Researcher: The target is L-rhamnose mutarotase from Actinomycetes: MPPTVPTGLRLELSRARLLPGRADEHRQWMQELTDRYDECLDTLPAERAAFEATFRHTEADGSEWMYHLQLIGEDGRGLDTSNPVDAAHEAWARRVKEAGWEELRPVFMLAPQHIMDALTHWGRTGTP

The starting nanobody, numbered sequentially like the target, is: QVQLQESGGGLVQAGGSLRLSCAASGYISGIFYMGWYRQAPGKEREFVAAIYSDGDTDYADSVKGRFTISRDNAKNTVYLQMNSLKPEDTAVYYCAAVISRSRFFRAYWGQGTQVTVSS

Predicted starting complex, target first:
């Protein structure tokens, strides 16, 4: 981890190639997450997830990729299938993306100090 | 949280075979799949093979038909049988345990084992 990432947190950016012809299904997956946003918020404390964002990009050769940025505490737990929004996650992933991903190297992180403090506290504790 | 121990790497002639092992210990609840990645000098780490909790498998195109991933559930150990090895397979091979998260995943990595295929 670069020194600008708070101790006990991980800044991760990864990309996974979509299976051919599955861009619309990935859009449906993101729409489901959007429709169930409050349920997504409920997953953040146990996972120590302080910030997440998902991106799409099509390369010049036509291959399609999803990118996921996450700032997470090292003590975060994995998926809780008792949460309804999480129950379908593995099925969505297997339906739309190739197995595996590529990790991009984090090198620098910046936020206003009061935001950094809040992200750090949440990532370490799962509490405001 | 998850510890991974690889073994089975070494030096082999082209056309030969090796079998890699990876034993998982610690907090192994919630593992979505275990698998293998490899990294050649000057290249990025690339996906090789995965075995999911339901027993399904997936492979990179470059190894299909030559490599076989399998699992011993009693030992929490995965194996990679590598046949018909080519010099292009030379890399450090990493075991990964992949935990699902609500919107993505987290990987735990082994220390890596060197595989060298001589022509």
């Amino acid at each position: 981890m670069p020194p600008t990432v708070p101790t006990g947190l991980r800044l991760e950016l990864s990309r996974a190639r979509l299976l051919p012809g599955r861009a619309d299904e990935h859009r449906q997956w993101m729409q489901e997450l959007t429709d169930r946003y409050d349920e997504c918020l409920d997953t953040l404390p146990a996972e120590r997830a302080a910030f997440e964002a998902t991106f799409r990009h099509t390369e010049a050769d036509g291959s399609e990729w999803m990118y996921h940025l996450q700032l997470i505490g090292e003590d975060g737990r994995g998926l809780d299938t008792s949460n309804p929004v999480d129950a379908a996650h593995e099925a969505w992933a297997r339906r739309v993306k190739e197995a595996g991903w590529e990790e991009l190297r984090p090198v620098f992180m910046l936020a206003p100090q009061h935001i950094m403090d809040a992200l750090t506290h949440w990532g370490r504790t799962g509490t405001p | 949280q998850v510890q991974l121990q690889e073994s089975g790497g070494g030096l082999v002639q082209a056309g030969g075979s090796l079998r890699l092992s990876c034993a998982a210990s610690g907090y192994i609840s919630g593992i979505f799949y275990m698998g293998w990645y490899r990294q050649a000098p000057g290249k990025e780490r690339e996906f090789v093979a995965a075995i999911y909790s339901d027993g399904d498998t997936d492979y990179a195109d470059s190894v299909k038909g030559r490599f076989t991933i399998s699992r011993d559930n009693a030992k929490n150990t995965v194996y990679l049988q590598m046949n018909s090895l080519k010099p292009e397979d030379t890399a450090v091979y990493y075991c990964a345990a992949v935990i699902s998260r609500s919107r993505f995943f987290r990987a735990y990595w082994g220390q890596g084992t060197q595989v060298t295929v001589s022509s």

Modeller: All structures and binding effects here are computed, not measured.

Researcher: Is the candidate with Y52T in CDR2 and R103G in CDR3 worse at binding than the start, our reference?

Modeller: Yes, it's predicted to be far worse. Binder Tyr52 rests against target Arg94, while binder Arg103 forms salt bridges with target Glu47 and Glu52 and hydrogen bonds with Thr43 and the Cys40 backbone. The candidate has no reliable pose. Losing the arginine's network is a plausible cause, but the two mutations aren't separated.

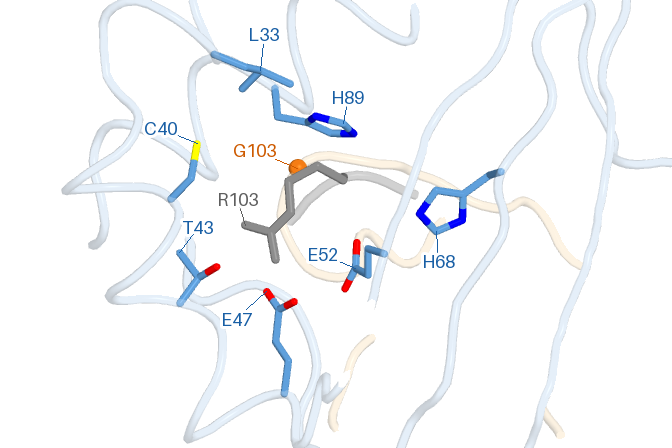
R103G, with the old side chain gray, the new orange and target residues blue, including Thr43, Glu47 and Glu52. In every panel, a dashed line is a polar contact in that particular model; a bond that most other predictions lack is treated as absent in the text.

Researcher: Does R101G in CDR3 improve binding, or is it a liability?

Modeller: It's a predicted liability. Binder Arg101 pairs with target Glu47 and Glu52, hydrogen-bonds to Gln70 and leans on Ile72. The variant can't be placed confidently, but glycine presumably leaves those side-chain contacts unmade.

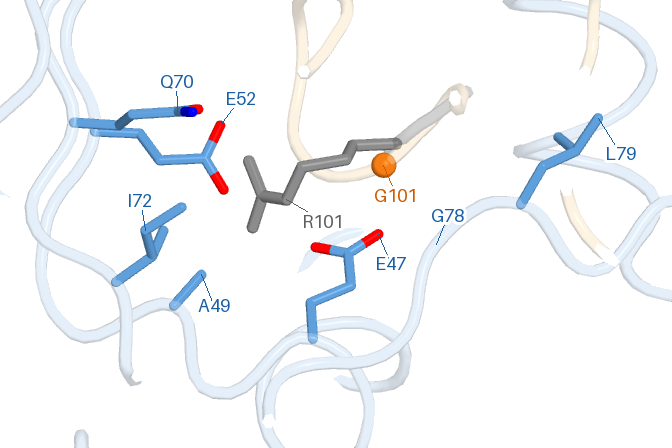
R101G among target Glu47, Glu52, Gln70 and Ile72.

Researcher: Comment on whether S100K with F104I, both in CDR3, favours or disfavours binding.

Modeller: The pair strongly disfavours predicted binding. Binder Ser100 touches target Leu79 and hydrogen-bonds to Glu90; binder Phe104 sits against target Ser14, Met66, His68 and Trp101. Lysine may be too long, or branched isoleucine the wrong shape, but there's no dependable pose to tell.

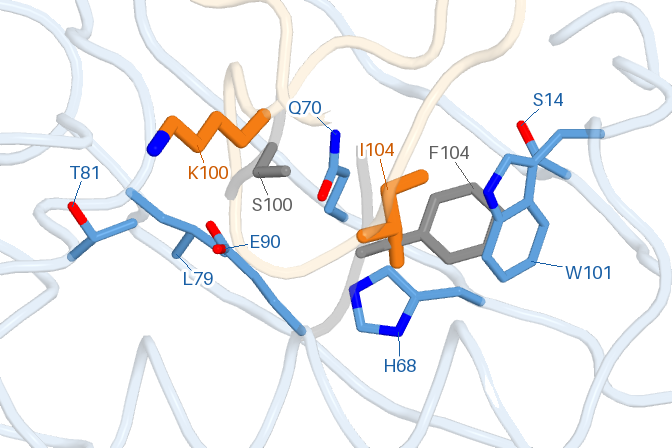
F104I and S100K near target His68, Leu79, Glu90 and Trp101.

Researcher: Is S100K with F105A something I'd regret ordering, binding-wise?

Modeller: Probably; predicted binding gets much worse. Binder Phe105, in CDR3, nestles among target His89, Ala93, Lys97 and Trp101, a space alanine is unlikely to fill. The new contacts are uncertain, and S100K could share the blame.

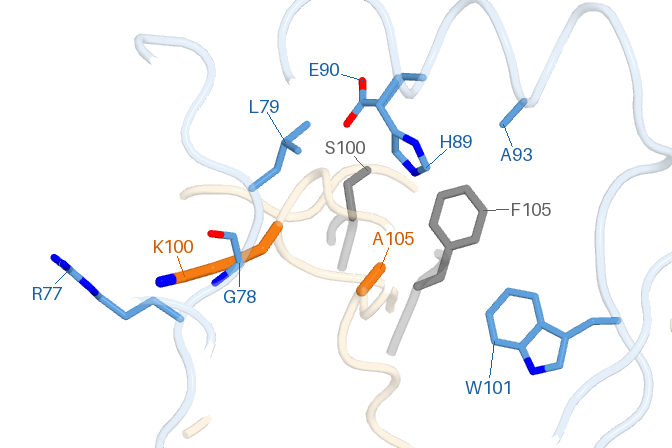
S100K and F105A, overlaid on the earlier design's pose, near target Leu79, His89, Glu90 and Trp101.

Researcher: Does the S102V variant, in CDR3, bind less well than the reference?

Modeller: No, it's predicted to bind better and becomes the reference. Binder Ser102 hydrogen-bonds to target Thr43, Glu47 and Asp86. Valine gives those bonds up, still touches Thr43 and adds target Val85, while binder Phe105 loses a backbone bond to target Gln70. Nonpolar packing apparently outweighs the hydroxyl's bonds here.

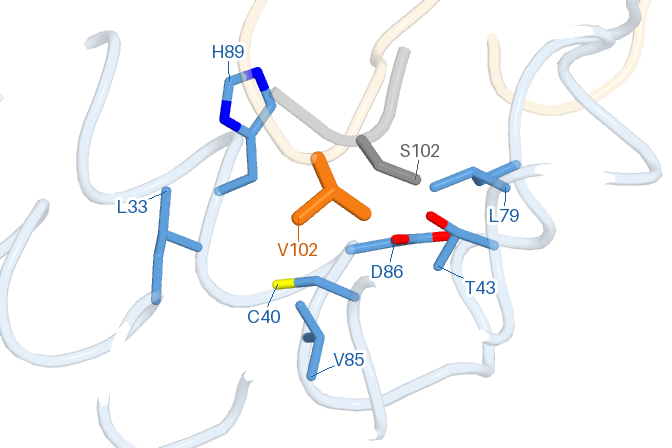
S102V beside target Thr43, Val85, Asp86 and His89.

Researcher: Is the candidate with R103L, F104S and F105T worse at binding than this reference?

Modeller: Yes, far worse in the predictions, with no trustworthy pose. It removes binder Arg103's charge beside target Glu47 and Glu52, plus both rings touching target Trp101. Any of these losses could contribute.

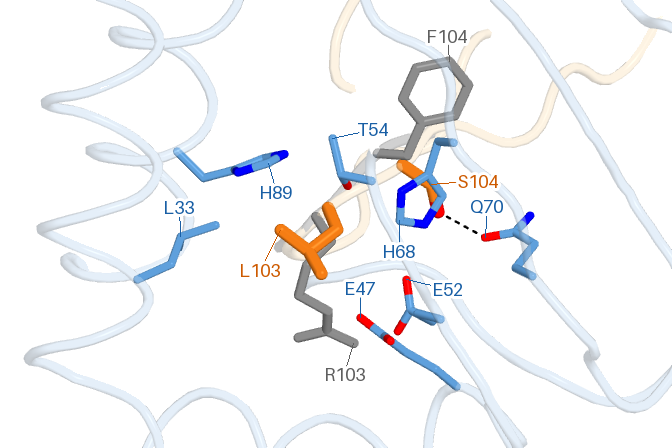
R103L and F104S near target Leu33, Glu47, Glu52 and His68.

Researcher: Does Y33F in CDR1, with Y52V and R101H, improve binding, or is it a liability?

Modeller: The set is a large predicted liability. Binder Tyr33 only grazes target Gly100 and Trp101, whereas binder Tyr52 contacts target Arg94, and binder Arg101 pairs with target Glu47 and Glu52. The shorter valine and histidine may not reach those partners, though the pose is unresolved.

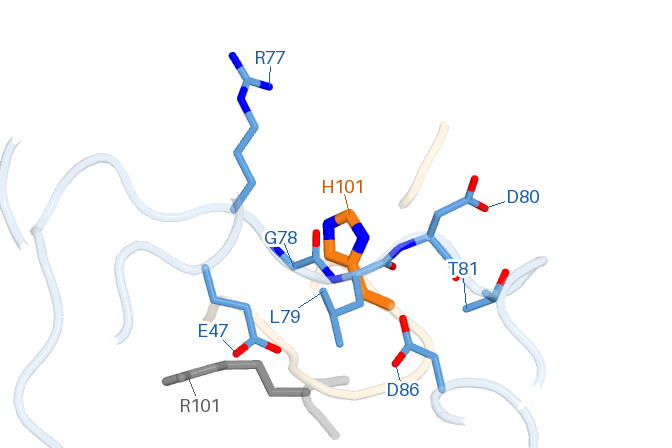
R101H, overlaid on the earlier design's pose, near target Glu47, Arg77, Gly78 and Leu79.

Researcher: Does Y33E with F104G favour or disfavour binding?

Modeller: It favours predicted binding, and both mutations join the reference. Unlike the tyrosine, binder Glu33 forms a salt bridge with target Lys97, touches Ala99 and hydrogen-bonds to the Gly100 backbone. Binder Tyr37 and Tyr52 also gain bonds to the target backbone. Binder Gly104 loses the ring's packing but keeps its backbone bond to target His89. The new polar contacts may outweigh that loss; neither mutation is tested alone.

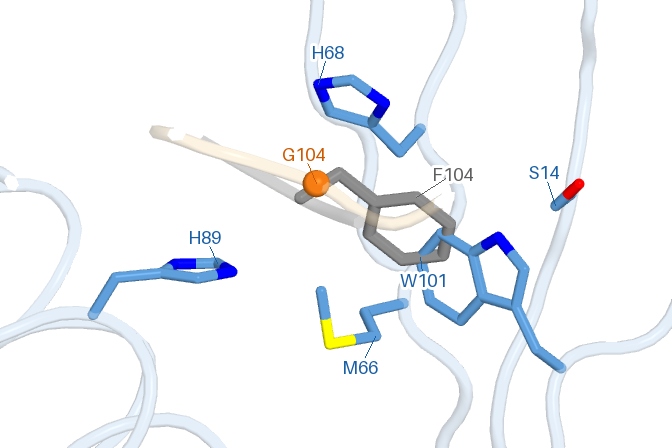
F104G beside target Ser14, Met66, His68, His89 and Trp101.

Researcher: Would I regret ordering D56E and D58E in CDR2, together with R101F?

Modeller: No, predicted binding improves, and all three carry forward. Binder Glu56 keeps the salt bridge to target Arg94. The longer binder Glu58 adds contact with target Glu98 and a bond to the Ala99 backbone. Binder Phe101 gives up arginine's polar bonds, stays against target Glu47 and Ile72, and lies along the Gly76 to Gly78 loop. That site seems not to require a positive charge.

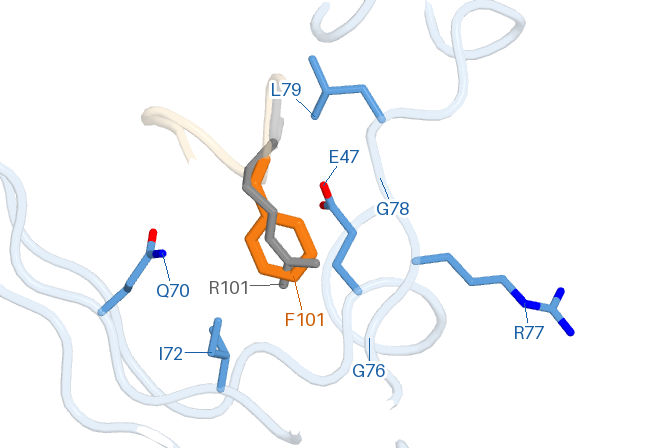
R101F beside target Glu47, Ile72, Gly76, Arg77 and Gly78.

Researcher: Does the candidate with G30S, E33R and G104E bind less well than the reference?

Modeller: Yes, it's expected to bind far less well, and its placement is unclear. Binder Gly30, in CDR1, merely brushes target Glu90. Likelier causes are E33R, which would put a positive charge by target Lys97, and G104E, which could bury an acid where phenylalanine sits in the start.

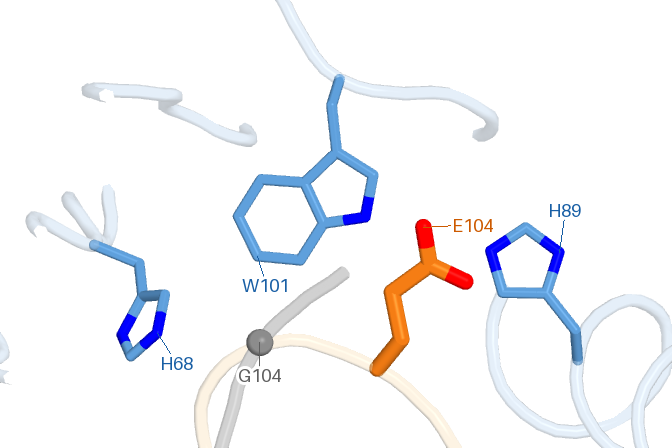
G104E near target His68, His89 and Trp101.

Researcher: Is the E56D variant worse at binding than the reference?

Modeller: No, they're predicted to be comparable, so the binder keeps Glu56. Either acid pairs with target Arg94, suggesting that the earlier triple's gain comes from D58E, R101F or both.

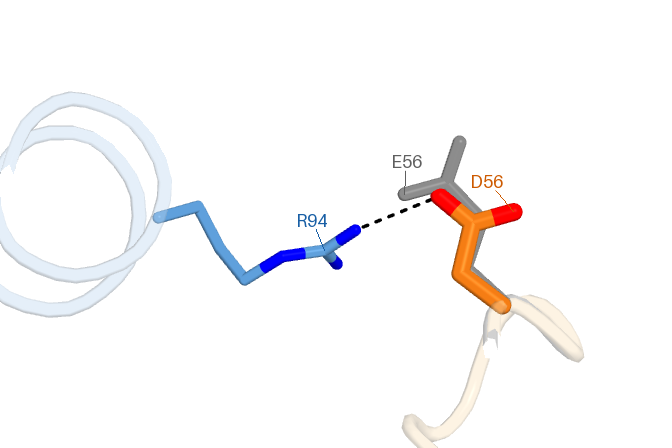
E56D beside target Arg94.

Researcher: Does R103T with F105M improve binding, or is it a liability?

Modeller: It's a major liability as modelled. Binder Thr103 hydrogen-bonds to target Glu52 but lacks arginine's salt bridges to Glu52 and Asp86. Binder Met105 keeps target Lys97 and Trp101 but loses His89 and Ala93. Binder Glu33 also loses its salt bridge, so the disruption may spread beyond CDR3.

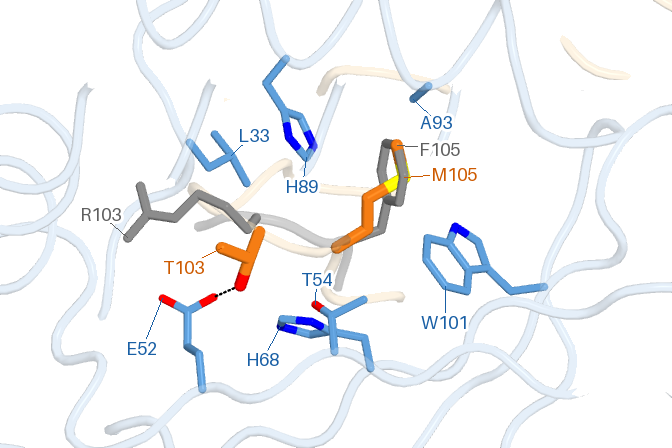
R103T and F105M near target Leu33, Glu52, His89, Ala93 and Trp101.

Researcher: Comment on whether S100N favours or disfavours binding.

Modeller: It disfavours predicted binding. Binder Asn100 still touches target Leu79 and adds His89, but loses serine's packing and hydrogen bond with Glu90. The small hydroxyl appears to fit better, consistent with both candidates carrying lysine here.

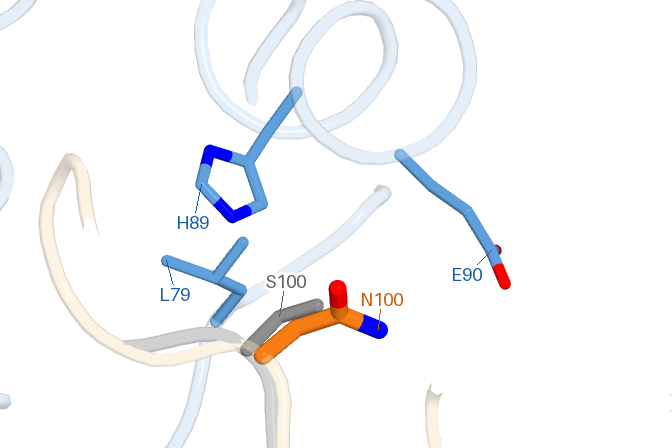
S100N beside target Leu79, His89 and Glu90.

Researcher: Is F101G something I'd regret ordering?

Modeller: Probably; predicted binding drops sharply, and no convincing pose emerges. Glycine removes the ring lying against target Glu47, Ile72 and the Gly76 to Gly78 loop. It trails both arginine and phenylalanine, so this position seems to need a large side chain.

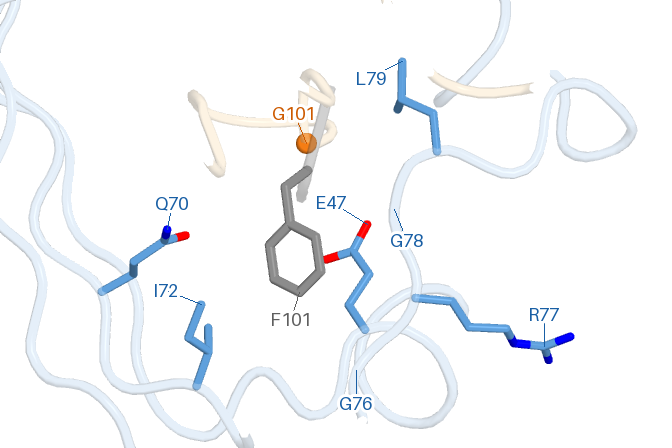
F101G near target Glu47, Ile72, Gly76, Arg77 and Gly78.

Researcher: Does the CDR2 candidate with D54I and E58D bind less well than the reference?

Modeller: Yes, less well by prediction. Binder Ile54 touches target Arg94 but loses aspartate's salt bridge. Binder Asp58 loses the bond to target Ala99's backbone and sits near the like-charged Glu98. Either change could account for the drop.

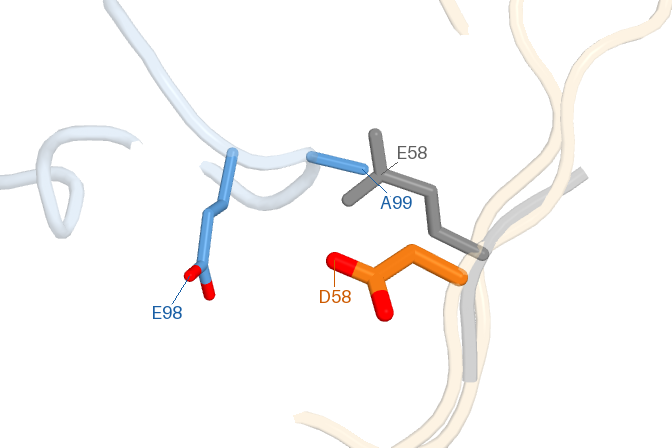
E58D beside target Glu98 and Ala99.

Researcher: Which design is best overall?

Modeller: The one carrying Y33E, D56E, D58E, R101F, S102V and F104G. It has a confidently modelled interface and is predicted to bind far better than the start: QVQLQESGGGLVQAGGSLRLSCAASGYISGIFEMGWYRQAPGKEREFVAAIYSDGETEYADSVKGRFTISRDNAKNTVYLQMNSLKPEDTAVYYCAAVISFVRGFRAYWGQGTQVTVSS

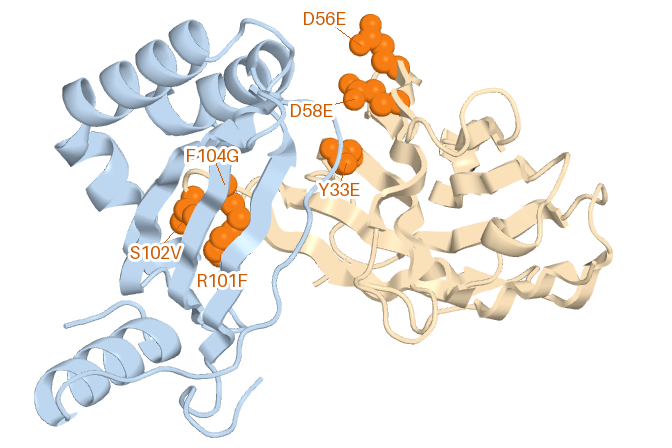
The whole final complex, with the target pale blue, the binder pale orange and side chains differing from the start as orange spheres.

Researcher: What does this target want from a binder?

Modeller: In CDR3, single mutations show the predictions favouring a small serine at 100 by target Glu90, a large side chain at 101 against target Ile72, and nonpolar valine at 102. Combined mutations suggest keeping binder Arg103 for target Glu52 and Asp86, and binder Phe105 for target His89, Ala93 and Trp101. Binder position 104 can do without its ring, at least alongside Glu33.

In CDR1 and CDR2, the favoured designs use acids: at 33 for target Lys97, at 54 and 56 for target Arg94, and glutamate at 58 to reach target Ala99's backbone. Either acid serves at 56.

The predictions argue against glycine at 101 and longer side chains at 100. Less certainly, because these changes come in combinations, they also argue against replacing Arg103 or Phe105, a positive charge at 33 and an acid at 104.